Substitutions in a minibinder against structural protein P5

The target is structural protein P5, with this sequence: MKSRGLRNNNPLNIRHSGEKFQGEIKGKDKSFKTFSSLPYGYRASFVILGTYLSHGLNTVEKIITHWAPSTENDTESYIAHVERWSGVPRNKELTARDGSEYILIVAAMSFVENGQNADISAVQAGLNLQTKIKIQ

The starting binder is: MEEPSEEEKRQLGFLAFALKYLAQRSEDPEELKKMLANLEGVKRGEPDSLRKFKRSFFRELGKGDTEENLNRPITEEDAGEFTRKLMERQ

Predicted complex (target, then binder):
């Protein structure tokens, strides 16, 4: 059985908002967005983390605290897992959103959210969709 | 003949992701590729693959490939330390 996030092609469980992302479609989940394919769900995740970076949320600790605030989550446990699995120390300042660090951070967050390993091809495709637009 | 626990399977799965990604970007990927091949063997149920992986894994961590280490599960702390060391080599 797939997790809720993977059923929605929304592996980091991005909530409904007024903002729409490329590949977002109307789905059945009342809380979380649905994407047409898994790469688009990862793309939206990279876009959001890029926005975090531009606003000074440039460490694993800051990212996760904003993504999964302690009022609704075990934020410390989430930070610890992402730090351990990505190999990125929680207070290391991040400077490039398309590097190895962000790939591993997104993969670790996907693991926390879904309880299974991220598909590396889908993660890479999501990053590529954000930074190199080939469709047009 | 030891089968990894469900928790160790999860750790091995993330290590495989990290190894695959980082080996593609390494200037000297040969050892990382060997380690990844052993993890693929674990998935296929090959009897010596987990032991071979653990030998390389604990040597890289500097904890040694002792019988104690080869016979215990890889912990989250071990896995994170390994991934961090690999990223530092980039």
């Amino acid at each position: 059985m797939k997790s809720r996030g993977l059923r929605n092609n929304n592996p980091l469980n991005i909530r409904h908002s007024g903002e729409k992302f490329q590949g977002e479609i109307k789905g059945k989940d009342k809380s979380f967005k649905t994407f047409s394919s898994l790469p688009y769900g990862y793309r939206a995740s990279f876009v959001i983390l890029g926005t975090y970076l531009s606003h000074g949320l440039n460490t694993v600790e800051k990212i996760i605290t904003h993504w999964a605030p302690s009022t609704e989550n075990d934020t410390e446990s989430y930070i610890a897992h992402v730090e351990r699995w990505s190999g990125v120390p929680r207070n290391k300042e991040l400077t490039a959103r398309d590097g190895s660090e962000y790939i591993l951070i997104v993969a670790a967050m996907s693991f926390v959210e879904n309880g299974q390993n991220a598909d590396i091809s889908a993660v890479q495709a999501g990053l590529n969709l954000q930074t190199k637009i080939k469709i047009q | 003949m030891e089968e990894p626990s469900e928790e160790e399977k999860r750790q091995l799965g993330f290590l495989a992701f990290a190894l695959k990604y980082l080996a593609q970007r390494s200037e000297d990927p040969e050892e990382l590729k060997k380690m990844l091949a052993n993890l693929e063997g674990v998935k296929r149920g090959e009897p010596d693959s987990l032991r071979k992986f653990k030998r390389s894994f604990f040597r890289e961590l500097g904890k040694g490939d002792t019988e104690e280490n080869l016979n215990r599960p890889i912990t989250e702390e071990d896995a994170g330390e390994f991934t961090r060391k690999l990223m530092e080599r980039q």

All structures and binding outcomes described here come from computation, and none has been measured.

Round 1 changes A to G at position 18, in the binder's first helix, and predicted affinity decreases. A18 only grazes target L104, yet with glycine the binder has no reliable placement. So light a contact explains little; glycine's flexibility may weaken the helix. The starting design remains the running best.

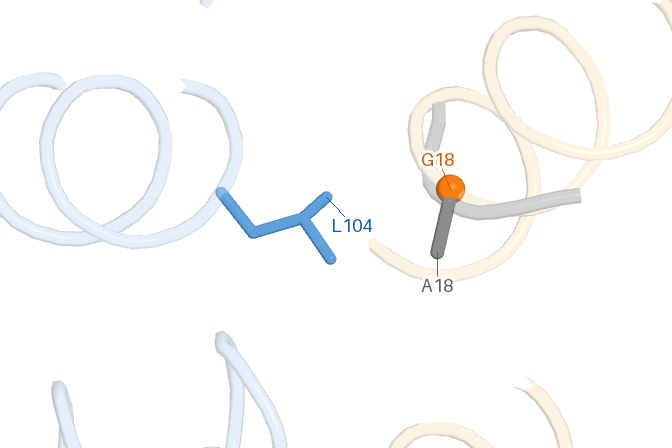
A to G at binder position 18 beside target L104, with the old side chain in gray, the new in orange and target residues in blue. These views use one predicted model apiece and draw its polar contacts as dashes; the description keeps to bonds found in a majority of the models.

Round 2 puts a larger residue at the same site, A to L at position 18, and is predicted to be neutral. Leucine rests more fully against target L104, but binder M87 loses its contacts with target G87 and E101. The gain and the losses may cancel, and alanine stays.

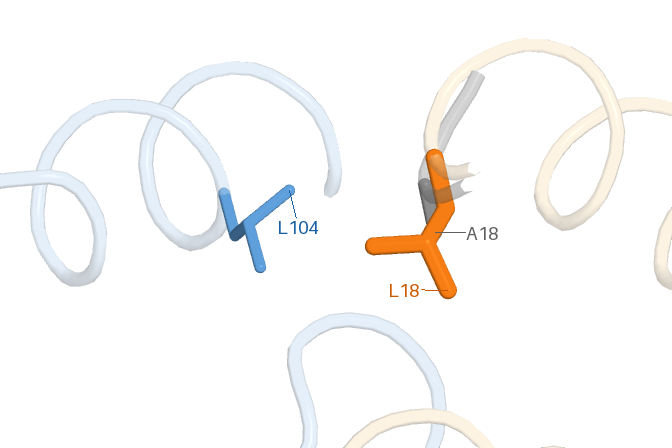
A to L at binder position 18, with target L104.

In round 3, Y to F at position 21 of the first helix is inferior by the score. Y21 lies against target S100, I103 and I120, whereas the phenylalanine variant has no dependable bound arrangement. Only a hydroxyl is removed, and no hydrogen bond to the target is seen for it, so the contacts do not explain the loss.

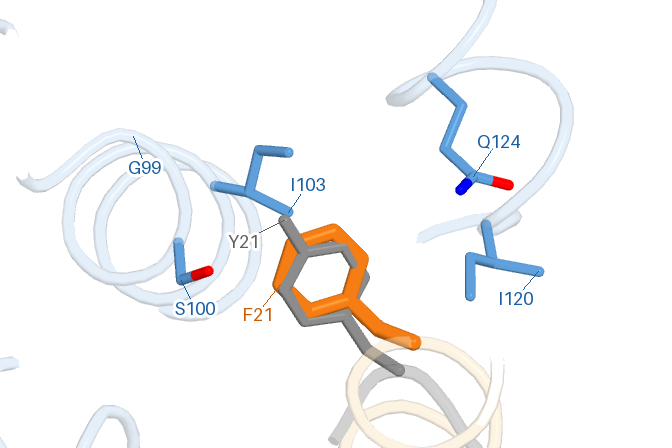
Y to F at binder position 21, near target S100, I103 and I120.

Round 4, G to D at position 80 in the binder's fifth helix, is predicted to destabilize the complex greatly. G80 sits just within reach of target R84 and G87, and with aspartate the binder cannot be placed with confidence. The helix probably passes too close to the target here to admit a charged side chain, even beside an arginine.

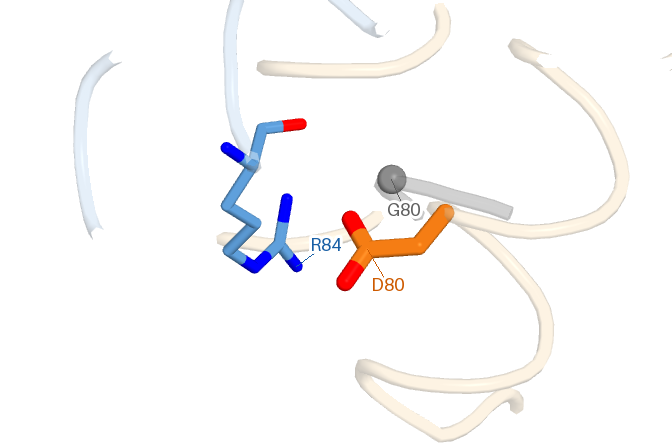
G to D at binder position 80, with target R84.

Round 5 substitutes R to F at position 84 of the binder, and predicted affinity falls sharply. This fifth-helix arginine rests on target loop residue G87, and the variant has no convincing bound model. A flexible, charged side chain may suit the edge of this loop better than a rigid, nonpolar ring.

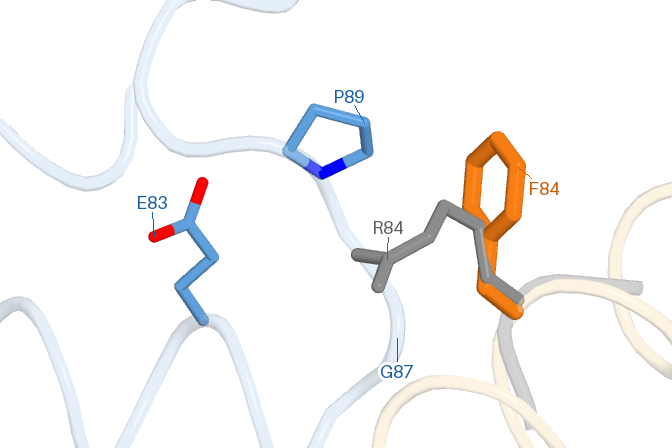
R to F at binder position 84, near target E83, G87 and P89.

Next door, T to D at position 83 is predicted to be strongly deleterious in round 6. Binder T83 lightly brushes target W85, S86, G87 and L104, and aspartate leaves the binding mode uncertain. A likely cost is drawing a carboxylate out of water into a close, partly nonpolar space.

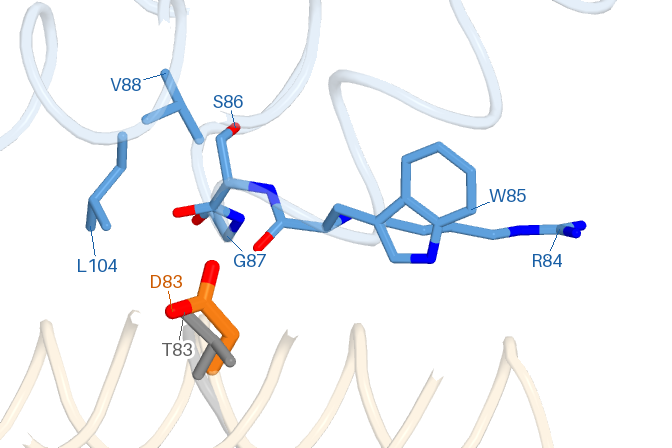
T to D at binder position 83, overlaid on the earlier pose near target W85, S86, G87 and L104.

Round 7 returns to the first helix with F to Y at position 17, which is far inferior by the score. F17 nestles among target I103, L104, A107, A118, I120 and V123, all nonpolar residues. The tyrosine variant finds no trustworthy placement, perhaps because the hydroxyl at the ring's tip would be buried without a partner.

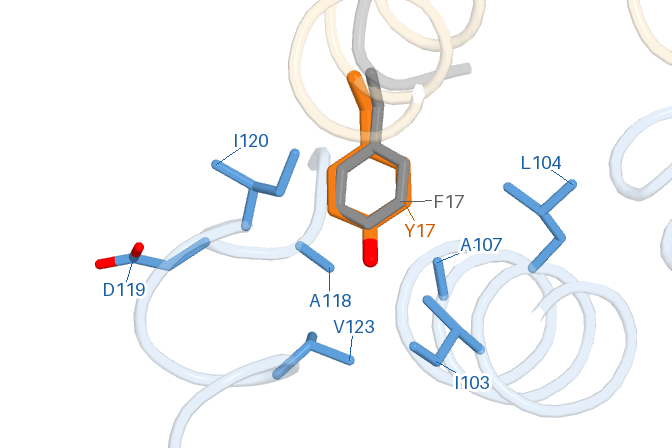
F to Y at binder position 17, among target I103, L104, A107, A118, I120 and V123.

With Y to M at position 21, round 8 leaves predicted affinity about the same. Methionine keeps target S100 and I103 and trades I120 for L104. Binder Q24 gains a hydrogen bond to target Q124, and binder R25 gains one to the backbone of target D98. Against that, binder Q11 loses its hydrogen bond to target W85, and binder F14 loses contact with target F111. Neither a ring nor a hydroxyl appears essential at position 21, but the substitution is not kept.

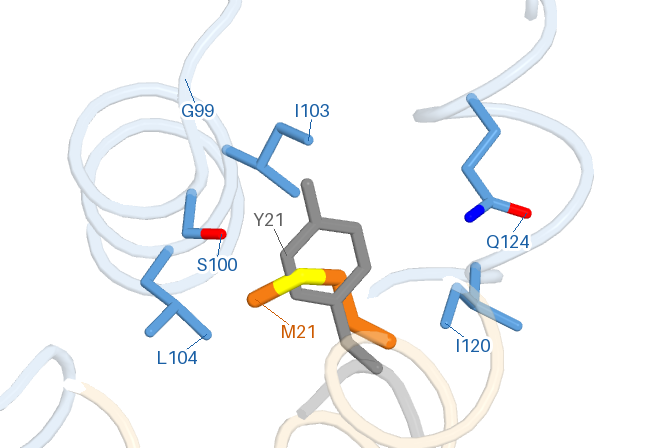
Y to M at binder position 21, with target S100, I103, L104, I120 and Q124.

Round 9, R to M at position 10 in the first helix, is level with the running best by the score. R10 leans on target F111, while methionine scarcely reaches it. That contact seems to contribute little, and the starting design still stands.

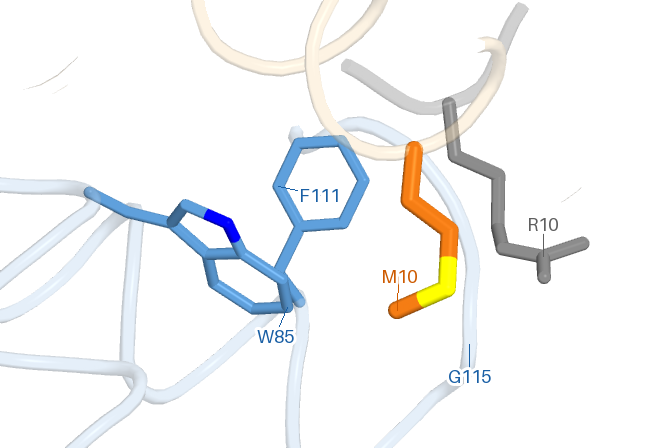
R to M at binder position 10, near target W85, F111 and G115.

Round 10 reverses a charge in the first helix, K to E at position 20, and predicted affinity increases. Both side chains lie against target I120, so the contacts do not account for the gain. A more favorable charge balance is one possibility. E20 is carried forward in the new running best.

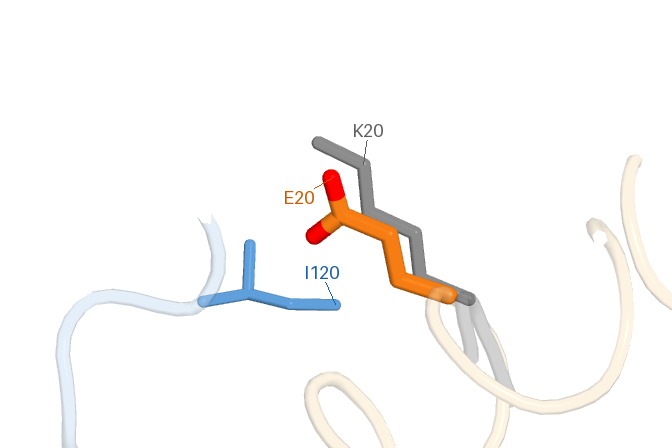
K to E at binder position 20, with target I120.

In round 11, G to E at position 13 of the first helix is predicted to stabilize the complex greatly. G13 offers only a hydrogen bond from its backbone to target N117. Glutamate keeps that bond, adds another to the backbone of N117, and settles against target F111 and N117. Elsewhere, binder G80 gains a backbone-to-backbone hydrogen bond with target R84, while binder F17 loses contact with target V123. The new side chain plausibly fills unused space and secures the target loop, and replacing glycine may also steady the helix. The running best now carries E13 and E20.

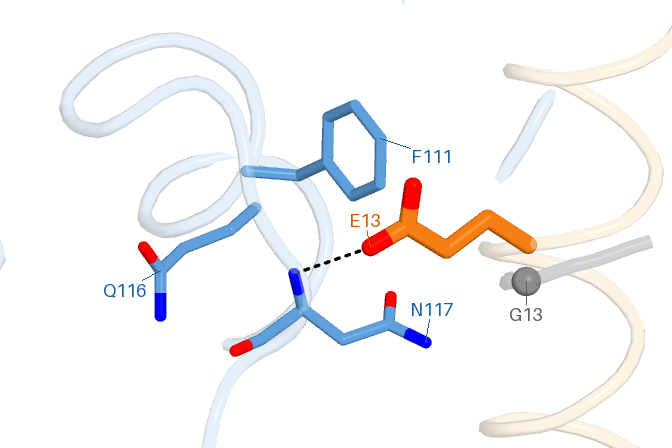
G to E at binder position 13, beside target F111, Q116 and N117.

Round 12 changes the neighboring residue, F to D at position 14, with a large decrease in predicted affinity. Binder F14 covers target W85, A107, A108 and F111, and the aspartate variant yields no reliable complex. A short, charged side chain is presumably a poor match for this aromatic and aliphatic surface.

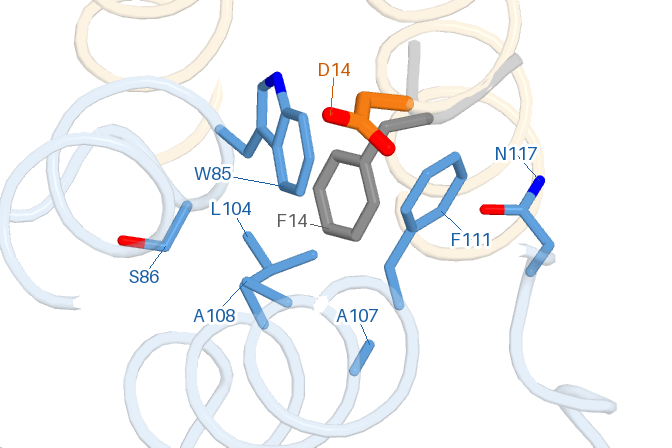
F to D at binder position 14, overlaid on the earlier pose among target W85, A107, A108 and F111.

E to P at position 20, in round 13, is predicted to be highly deleterious. E20 touches target I120, and with proline the binder's placement is uncertain. Proline lacks the backbone NH needed for helical hydrogen bonding, so it probably distorts the helix that presents binder F17 and Y21.

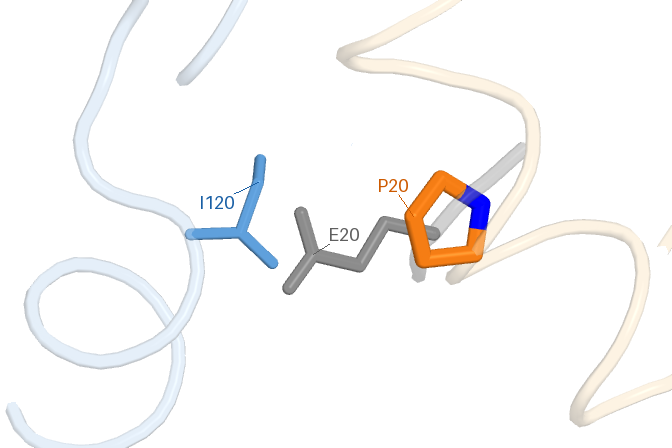
E to P at binder position 20, with target I120.

Round 14 makes Q to G at position 24, farther along the first helix, and is inferior by the score. Q24 has only a glancing contact with target I120, and glycine makes no persistent contact at all. Binder R10 picks up target W85, evidently without compensating. As at position 18, reduced helix stability may matter more than the lost contact.

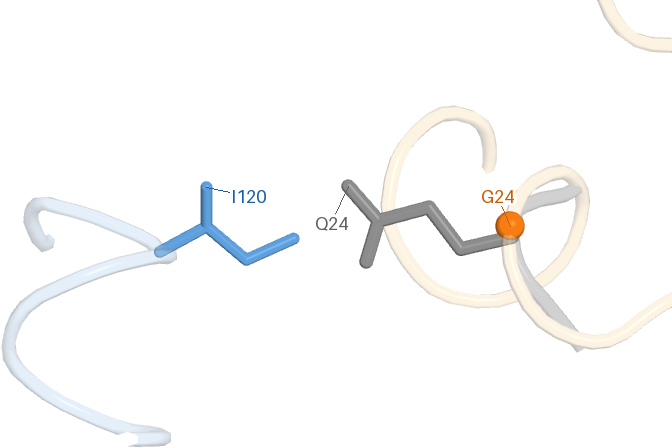
Q to G at binder position 24, with target I120.

In round 15, M to E at position 87 of the fifth helix is predicted to destabilize the complex severely. Binder M87 spans target G87, S100, E101 and L104, of which glutamate retains only L104. Lost packing is a likely cause, perhaps compounded by repulsion from target E101.

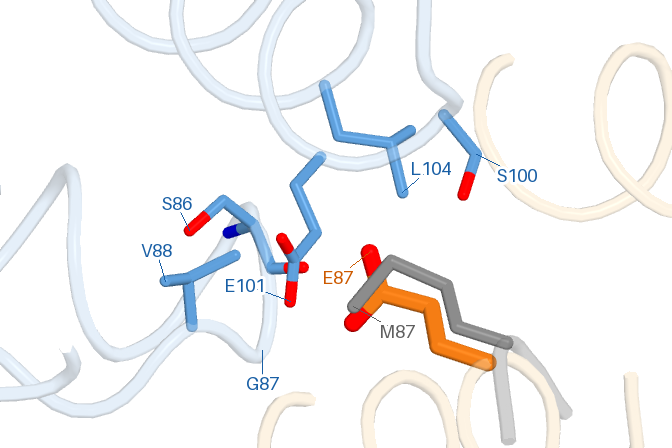
M to E at binder position 87, among target G87, S100, E101 and L104.

Round 16 tries Y to G at position 21, and predicted affinity drops steeply. In the running best, Y21 rests on target S100 and I103, while the glycine variant has no well-defined bound position. Since methionine is tolerated, the site seems to need a substantial side chain, though the phenylalanine result suggests that bulk alone is insufficient.

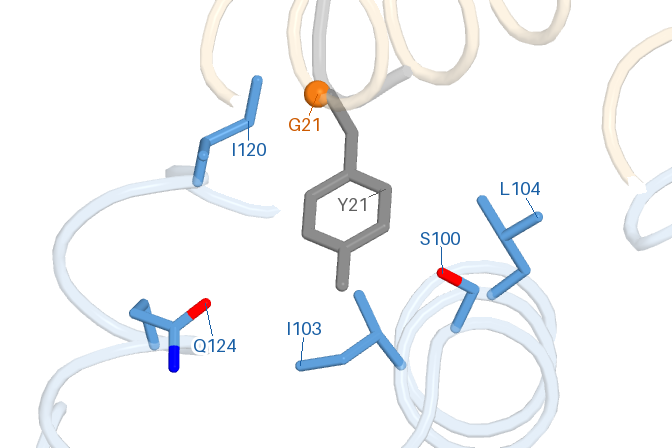
Y to G at binder position 21, overlaid on the earlier pose near target S100, I103 and L104.

Round 17, F to W at position 17, is predicted to be neutral. Tryptophan keeps target L104, A107, A118 and I120, adds I103, N117 and V123, and hydrogen bonds to the backbone of A118. However, binder E13 loses its bond to the backbone of target N117, and binder G80 loses its bond to target R84, which may offset the gains. The pocket appears able to take a larger ring with a polar group that finds a partner, something tyrosine may fail to do. F17 stays.

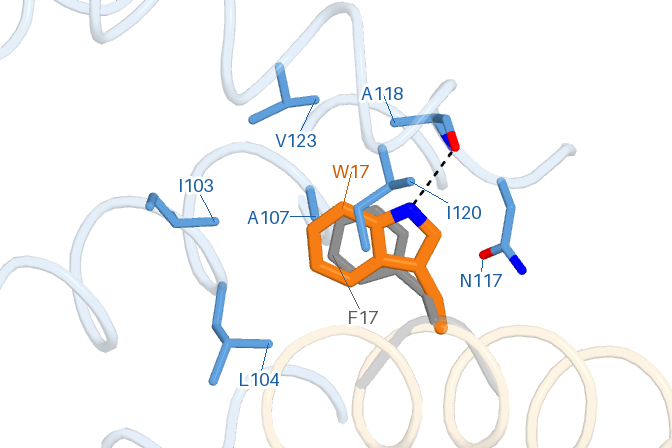
F to W at binder position 17, among target I103, L104, A107, N117, A118, I120 and V123.

F to N at position 14 is far inferior by the score in round 18. The ring that covers target W85, A107, A108 and F111 is gone, and no dependable placement emerges. Because uncharged asparagine fares badly too, the aspartate result probably reflects lost nonpolar bulk and not just added charge.

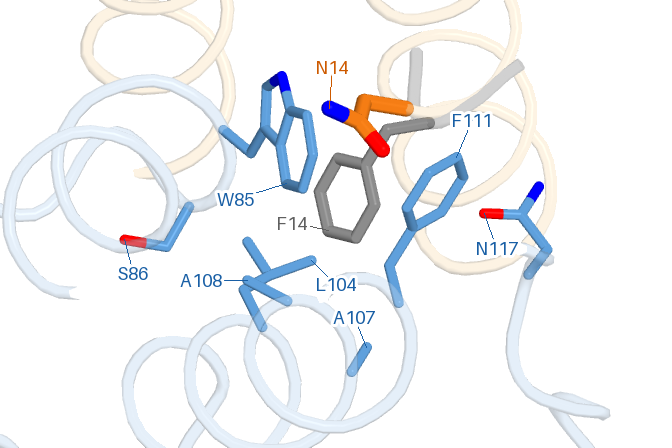
F to N at binder position 14, overlaid on the earlier pose among target W85, A107, A108 and F111.

Round 19 changes E to I at position 76 in the fifth helix, and predicted affinity is essentially unchanged. E76 lies along target R84 and forms a salt bridge with it. Isoleucine gives up the bridge but contacts both H81 and R84 of the target, suggesting that packing can stand in for the charge pair. E76 is retained.

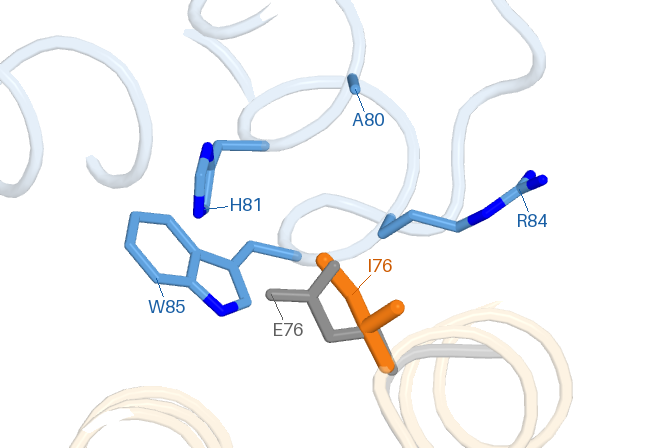
E to I at binder position 76, near target H81 and R84.

The best design overall comes from round 11. It combines K to E at position 20 with G to E at position 13, is far superior to the start by the score, and has a confidently predicted interface.

Its sequence is: MEEPSEEEKRQLEFLAFALEYLAQRSEDPEELKKMLANLEGVKRGEPDSLRKFKRSFFRELGKGDTEENLNRPITEEDAGEFTRKLMERQ

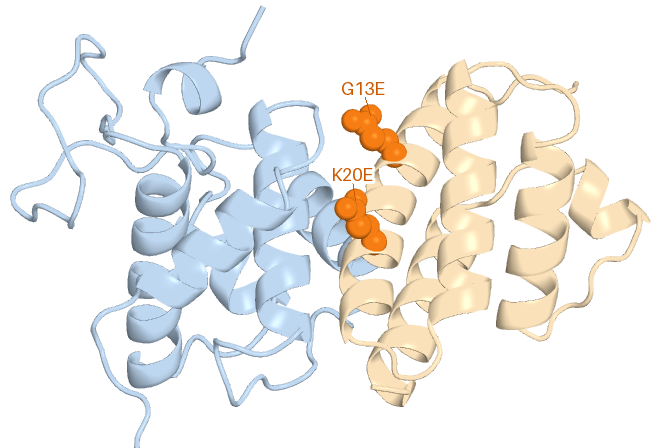
The whole final complex, with the target in pale blue, the binder in pale orange and the changed side chains, E13 and E20, as orange spheres.

For this target, the predictions favor a binder helix that lays large nonpolar side chains on two adjoining patches. Binder F14 covers target W85, A107, A108 and F111, and F or W at binder position 17 fills the pocket around target L104, A107, A118 and I120. Binder position 21 takes Y or M against target S100 and I103. Beside this core, glutamate at binder position 13 brings the largest predicted gain, reaching target F111 and the backbone of N117, and glutamate is preferred to lysine at position 20.

On the binder's fifth helix, the predictions favor keeping G80 close to the backbone of target R84, T83 and R84 against the target's G87 loop, and M87 reaching toward target S100, E101 and L104. Each of these preferences rests on a single alternative. Binder positions 10, 18 and 76 allow some freedom, accepting M, L and I respectively without predicted benefit.

The predictions argue against acidic residues at binder positions 80, 83 and 87, small polar residues at 14, tyrosine at 17, and phenylalanine at 21 or 84. They also disfavor glycine at 18, 21 or 24 and proline at 20, all likely to weaken the first helix. A new contact is best judged across the whole interface, since a local gain can come with losses elsewhere and leave predicted affinity unchanged.